User: The target is the fimbrial outer membrane usher protein PefC from Enterobacteriaceae: MPTDRAVVWMPFDALKVHRYLLQVRMPDGAFVPGGTWARDSNNTPLGFVANNGVLMINAVDRPGDITLGQCRIPAAKLQETAKLQEITCE

The starting nanobody, numbered sequentially like the target, is: EVQLVESGGGLVQPGGSLTLSCAASGSTFSIYFMAWYRQAPGKKRELVAGIFDFGLTDYMDSVKGRFTISRDNAKNSVYLQMNSLRAEDTAVYYCAAITHVGVLKMYWGQGTLVTVSS

Here is the predicted structure of the unmutated complex.
Amino acid sequence: MPTDRAVVWMPFDALKVHRYLLQVRMPDGAFVPGGTWARDSNNTPLGFVANNGVLMINAVDRPGDITLGQCRIPAAKLQETAKLQEITCE
Amino acid sequence: EVQLVESGGGLVQPGGSLTLSCAASGSTFSIYFMAWYRQAPGKKRELVAGIFDFGLTDYMDSVKGRFTISRDNAKNSVYLQMNSLRAEDTAVYYCAAITHVGVLKMYWGQGTLVTVSS
Repeated sequence: MPTDRAVVWMPFDALKVHRYLLQVRMPDGAFVPGGTWARDSNNTPLGFVANNGVLMINAVDRPGDITLGQCRIPAAKLQETAKLQEITCE
Repeated sequence: EVQLVESGGGLVQPGGSLTLSCAASGSTFSIYFMAWYRQAPGKKRELVAGIFDFGLTDYMDSVKGRFTISRDNAKNSVYLQMNSLRAEDTAVYYCAAITHVGVLKMYWGQGTLVTVSS
């Protein structure tokens, strides 16, 4: 479609994104289960938890609080970093 | 918009090895995570191994040291080297790709059967 705004997909490096690389634990110390979707306050998927709690988020806008099933990561804890940030979900 | 085709499954004896391959085609430029999942009869699909576009790998505990995931970005392909196979590894193995173009989308292959039996 010549005016298809639904496919305004740009190469990843052409969109400025905020990247977060996290290793997330539940409050009891266990990793957040693999297969868990990370979502924003509007329930929009932001990322996908792999094994050992590893989660990468590439967001066009800086996210607010992130929900991981029954627990949450406050926005204030998020750091944009190339290194894996260990974080406990609340 | 992403198509995934798995290959390499088959029948193998315990202790044996197999290499699974998955080729992605279509709009592959935004694939940032590729993975192998598996599903045994009557069980839920589980994440076996994954690899991010920047090279970080992740494995389920029961396959660490036996399975190795690798990625060839030039061929848009991911591989799973499975060594020291056990009966418990018997499953249909599915390739998956996650793209990020504003919103996450997950694509699946059709699956390839791995049977580990004497």

Advisor: The structures and binding effects discussed here are computed estimates, and only experiments could confirm them.

User: What happens with Gly102 to Asp in the binder's CDR3?

Advisor: It comes out behind the starting design in the prediction. Gly102 has no stable target contact, and the Asp variant cannot be placed reliably. The loop may need glycine's flexibility, but the contacts do not settle it.

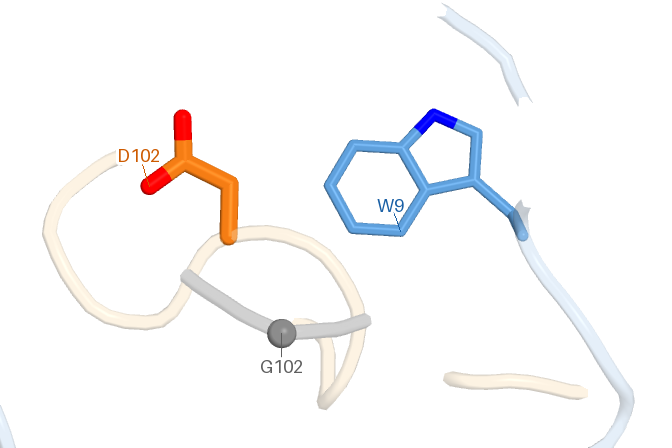
Gly102 to Asp is overlaid on the earlier pose near target Trp9, with the old side chain gray, the new one orange and target residues blue. These views use one predicted model apiece and draw its polar contacts as dashes; only those that persist from model to model count as bonds in the text.

User: And Lys105 to Thr, in the same loop?

Advisor: This swap is predicted to improve binding greatly, making the design the incumbent. Neither side chain holds a contact with PefC. Target Gly47 now lies against binder Tyr32 instead of binder Leu104, a small rearrangement that hardly explains so large a gain.

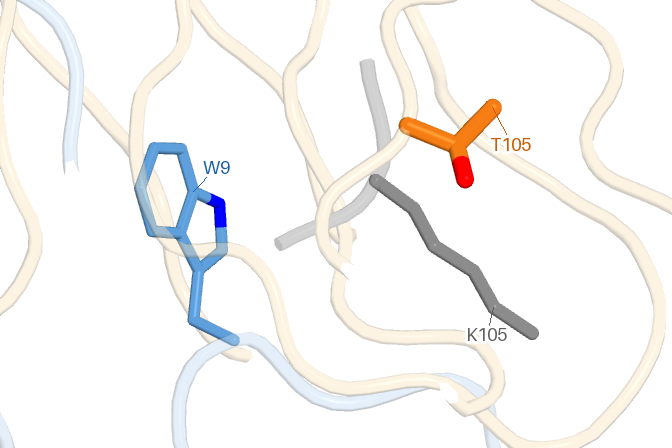
Lys105 to Thr is shown with target Trp9.

User: With Thr105 kept, what about Ile31 to Ser in CDR1?

Advisor: That comes out far behind in the prediction. Ile31 has no lasting target contact, while serine just grazes target Phe12 and the binder shifts. Isoleucine's bulk may help shape the loop.

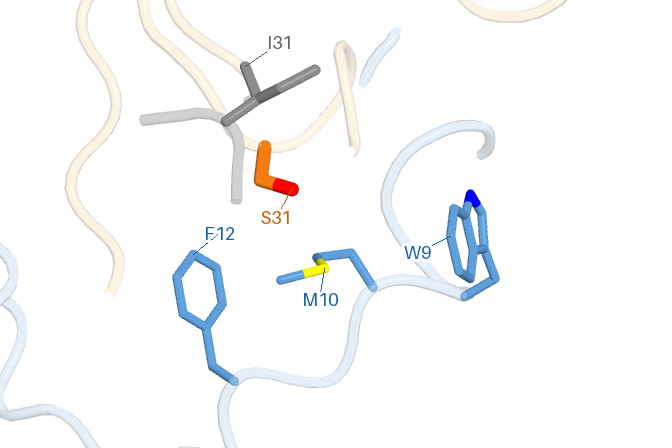
Ile31 to Ser appears with target Trp9, Met10 and Phe12.

User: How does Leu104 to Ala in CDR3 fare?

Advisor: It is predicted to impair binding severely. Leucine rests against target Pro45 and Leu46. Alanine keeps the Leu46 contact and forms a backbone hydrogen bond with Pro45, but the binder moves, and its Tyr32 loses hydrogen bonds to the backbone of target Phe48 and Met56. New contacts with target Asn58 and Thr44 do not compensate, suggesting that leucine's bulk keeps the binder aligned.

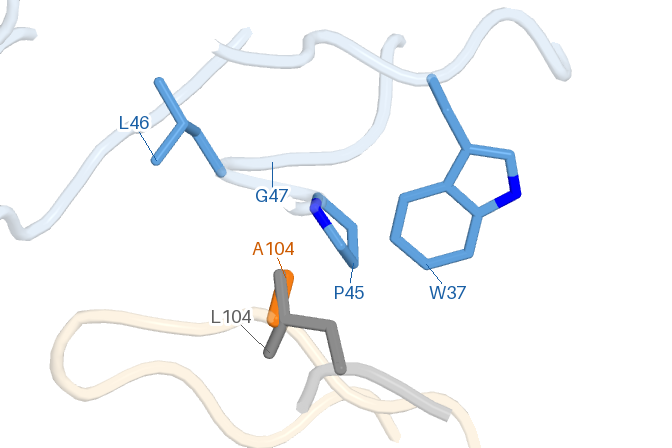
Leu104 to Ala is shown with target Trp37, Pro45, Leu46 and Gly47.

User: What does Tyr32 to Ile do in CDR1?

Advisor: The design falls far behind in the prediction. Tyrosine lies against target Gly47, Phe48 and Met56 and hydrogen-bonds to the backbone of the latter two. Isoleucine, with neither ring nor hydroxyl, probably cannot fill that role, and no dependable pose emerges.

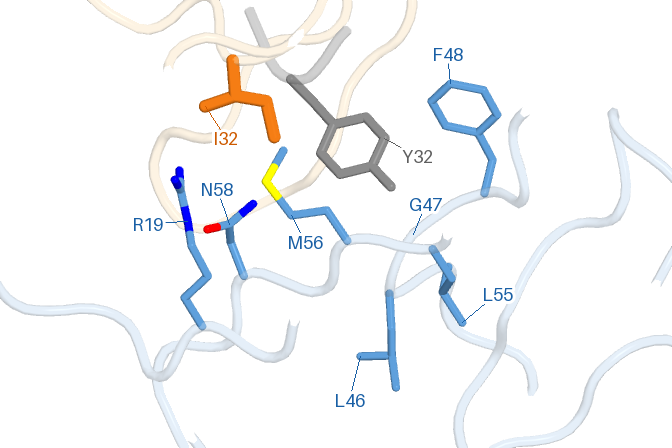
Tyr32 to Ile appears with target residues including Gly47, Phe48 and Met56.

User: Suppose Phe54 to Gly in CDR2 accompanies Leu104 to Ala?

Advisor: Together they are predicted to impair binding greatly. In the incumbent, Phe54 leans on target Arg19, and Leu104 on target Pro45 and Leu46. The variant's placement is uncertain. Since the Leu104 swap does badly alone, this says little about Gly54.

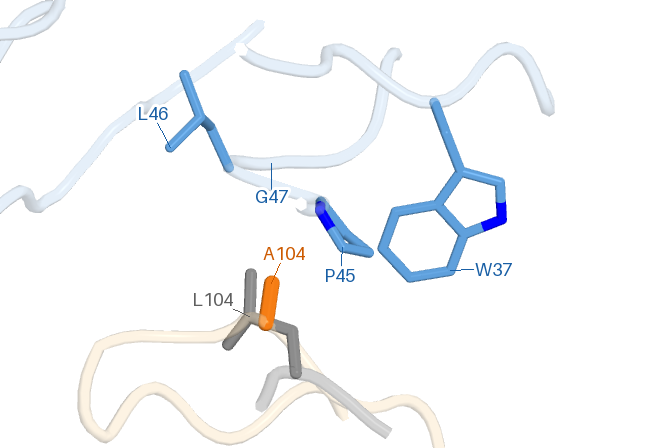
Leu104 to Ala is drawn beside target Trp37, Pro45, Leu46 and Gly47.

User: What about Ser27 to Arg with Phe33 to Trp, both in CDR1?

Advisor: The prediction puts this pair far behind. Ser27 has no regular target partner, whereas Phe33 covers target Phe48 and Ala50. Tryptophan may be too large there, but no clear binding geometry emerges and neither swap is isolated.

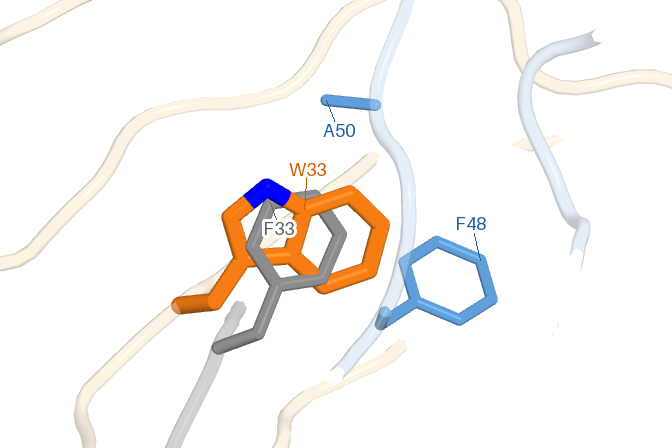
Phe33 to Trp is shown with target Phe48 and Ala50.

User: And Ser27 to His with Ser30 to Ala in that loop?

Advisor: This design is predicted to impair binding sharply. Neither position engages PefC consistently before or after, yet the binder shifts and its Phe54 leaves target Arg19. An altered loop shape is possible, though the contacts offer no direct explanation.

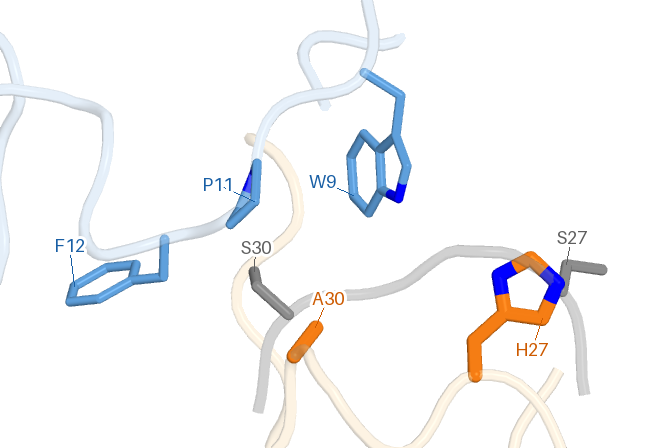
Ser27 to His and Ser30 to Ala appear with target Trp9, Pro11 and Phe12.

User: How do Phe52 to Ile and Asp53 to Leu fare in CDR2?

Advisor: They come out far behind in the prediction. Phe52 sits against target Ala50, Val54 and Met56, while Asp53 forms a salt bridge with target Arg19 and a hydrogen bond with target Asn58. The variant has no reliable pose, which could reflect losing the ring, the charge or both.

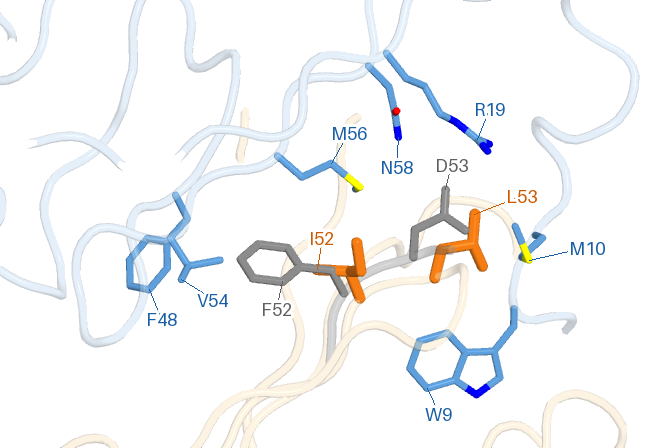
Phe52 to Ile and Asp53 to Leu are overlaid on the earlier pose, with target residues including Arg19, Val54, Met56 and Asn58.

User: What of Asp53 to Thr with Tyr59 to Arg, also in CDR2?

Advisor: These swaps are predicted to impair binding heavily. Threonine cannot reproduce aspartate's salt bridge to target Arg19, and Tyr59 only brushes target Asn51 and Asn52. The lost negative charge is a plausible cause, but the new contacts are unresolved and Arg59 may contribute.

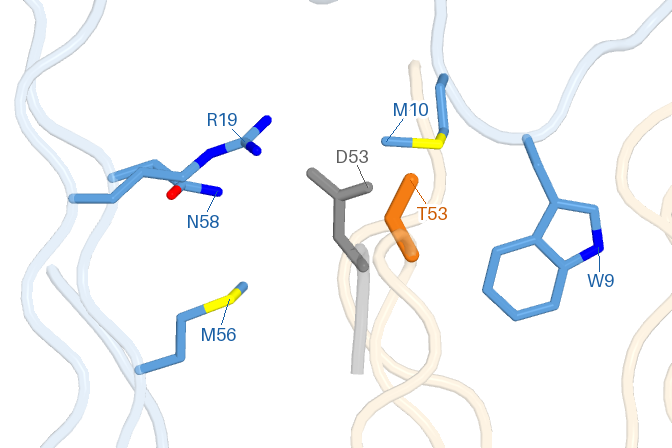
Asp53 to Thr is overlaid on the earlier pose, with target residues including Arg19, Met56 and Asn58.

User: What happens when Phe54 to Gly joins His100 to Tyr in CDR3?

Advisor: This design comes out ahead in the prediction and becomes the incumbent. Gly54 only skims target Arg19, where the ring used to rest, and Tyr100 meets target Phe12 as histidine did. Binder Leu56 gains contact with target Leu84, and binder Asp58 gains a hydrogen bond to target Asn52. Glycine may let CDR2 settle, or tyrosine's larger ring may suit Phe12, but the effects cannot be separated.

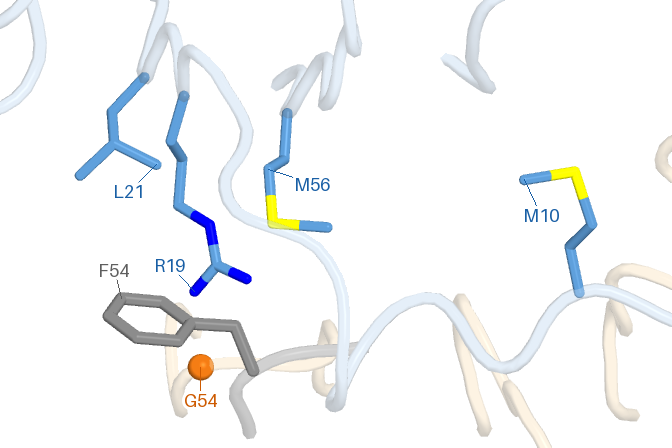
Phe54 to Gly is shown with target Met10, Arg19, Leu21 and Met56.

User: Keeping those, what about Ser30 to Trp and Tyr32 to Trp?

Advisor: The pair lands far behind in the prediction. Position 30 trades target Phe12 for Met10 and Leu15. Trp32 meets target Ile57 and Asn58, giving up tyrosine's packing and hydrogen bonds. The binder shifts and loses both newly gained CDR2 contacts, suggesting that the added bulk displaces it.

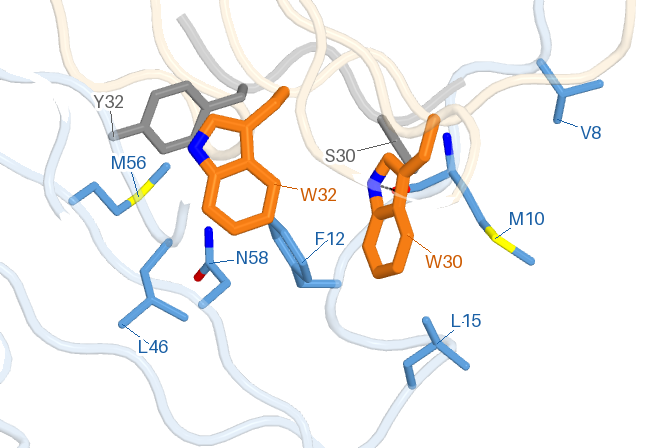
Ser30 to Trp and Tyr32 to Trp appear with target residues including Met10, Phe12, Leu15, Met56 and Asn58.

User: And Ile98 to Met with Tyr100 to Leu in CDR3?

Advisor: That is predicted to impair binding. Ile98 touches target Trp37 and Phe48, but methionine keeps only Phe48, and position 100 moves from target Phe12 to Pro45. Hydrogen bonds rearrange around target Asn51 and Asn52, and binder Asp53 loses its salt bridge. A branched side chain at 98 and a ring at 100 may fit these aromatic partners better.

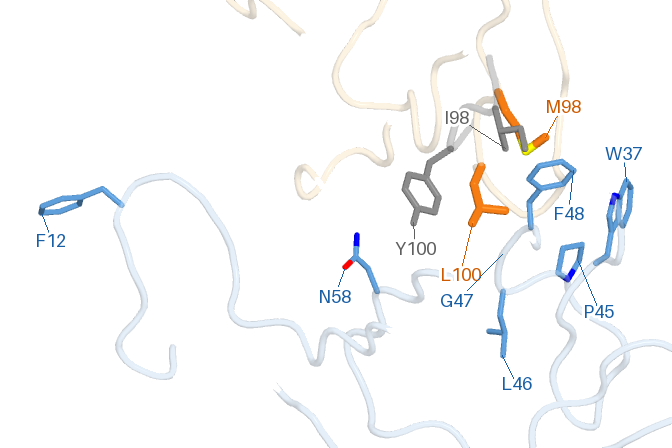
Ile98 to Met and Tyr100 to Leu are shown with target residues including Phe12, Trp37, Pro45 and Phe48.

User: How about Asp58 to Arg in CDR2 with Tyr100 to Trp?

Advisor: In the prediction, it comes out far behind. Asp58 nestles against target Ala50, Asn51 and Val54, hydrogen-bonding to the Asn51 backbone and to Asn52, while Tyr100 contacts target Phe12. The variant cannot be positioned with confidence. Arginine may disrupt those bonds, or tryptophan may crowd Phe12.

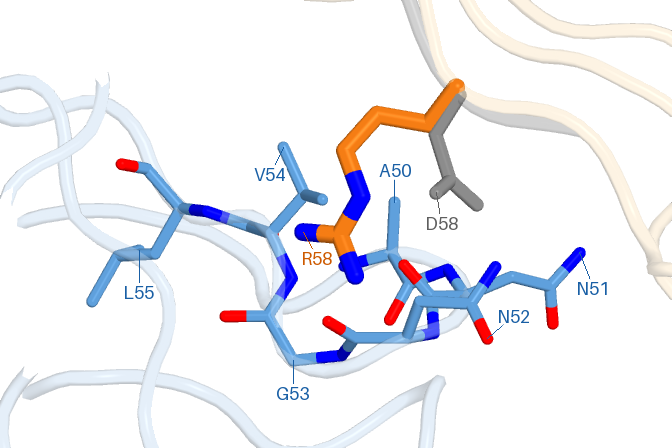
Asp58 to Arg is overlaid on the earlier pose beside target Ala50 through Leu55.

User: What does Tyr32 to Phe do?

Advisor: It is predicted to impair binding greatly. Phenylalanine keeps the ring but lacks the hydroxyl that bonds to the backbone of target Phe48 and Met56, and no trustworthy pose remains. This suggests that the hydroxyl anchors the interface.

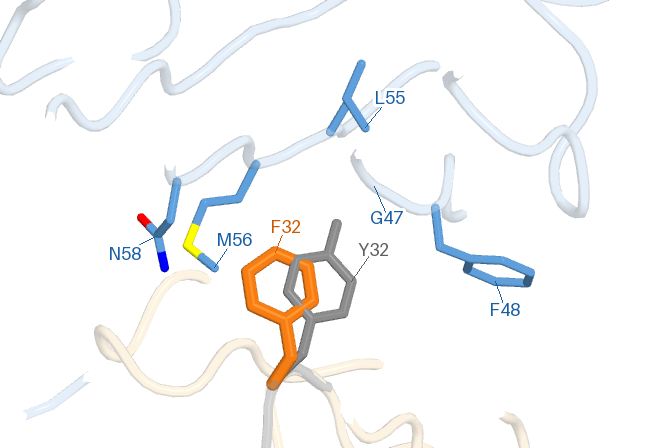
Tyr32 to Phe is overlaid on the earlier pose, with target residues including Gly47, Phe48 and Met56.

User: And Tyr32 to Arg with Ile98 to Val?

Advisor: This design falls far behind in the prediction. Flexible, charged arginine probably cannot mimic tyrosine's rigidly held hydroxyl, and valine shortens the side chain that reaches target Trp37 and Phe48. The new contacts are uncertain, as is each swap's share.

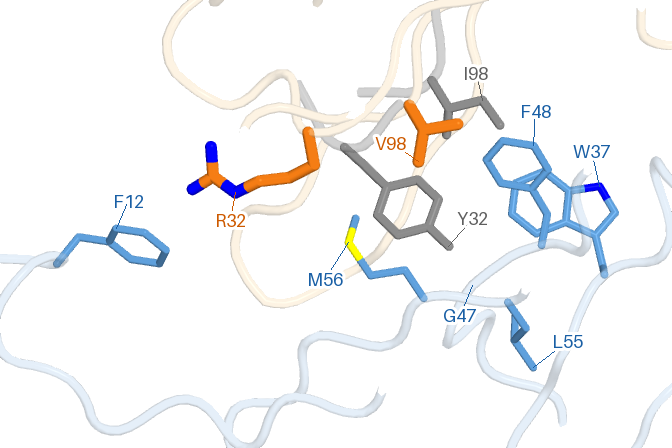
Tyr32 to Arg and Ile98 to Val appear with target residues including Trp37, Gly47, Phe48 and Met56.

User: Which design leads overall, and what does this target want?

Advisor: The leader combines Phe54 to Gly, His100 to Tyr and Lys105 to Thr: EVQLVESGGGLVQPGGSLTLSCAASGSTFSIYFMAWYRQAPGKKRELVAGIFDGGLTDYMDSVKGRFTISRDNAKNSVYLQMNSLRAEDTAVYYCAAITYVGVLTMYWGQGTLVTVSS

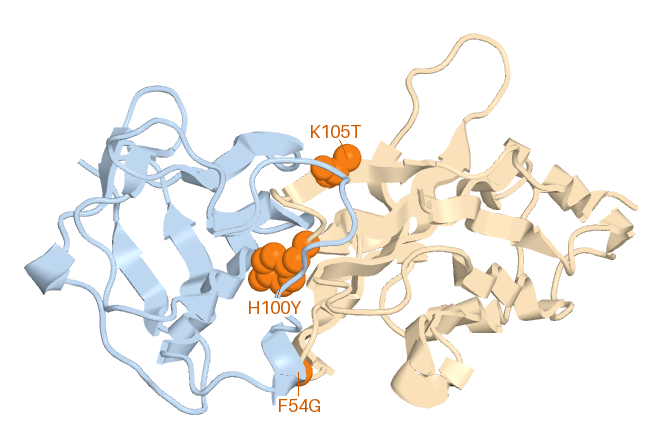
The final complex shows the target in pale blue and the binder in pale orange, with side chains that differ from the start as orange spheres.

It comes out far ahead of the start in the prediction, with moderate confidence in its modelled interface.

The predictions favor tyrosine at binder position 32, hydrogen-bonded to the target backbone. Around it, they favor aromatic Phe33 and Phe52 and aliphatic Ile98 and Leu104 over PefC's hydrophobic strand surface, including Trp37, Leu46, Phe48, Ala50 and Met56. Binder Asp53 pairs with target Arg19, Asp58 bonds to target Asn51 and Asn52, and a ring at 100 meets target Phe12. Of these binder positions, only 32 and 104 are tested singly, so the rest are less certain.

Thr105 is favored, as is Gly54 alongside Tyr100. The predictions argue against replacing Tyr32, shrinking Leu104, removing either aspartate or adding tryptophan at the tested sites. They also favor keeping Ile31 and Gly102, although neither makes a lasting target contact.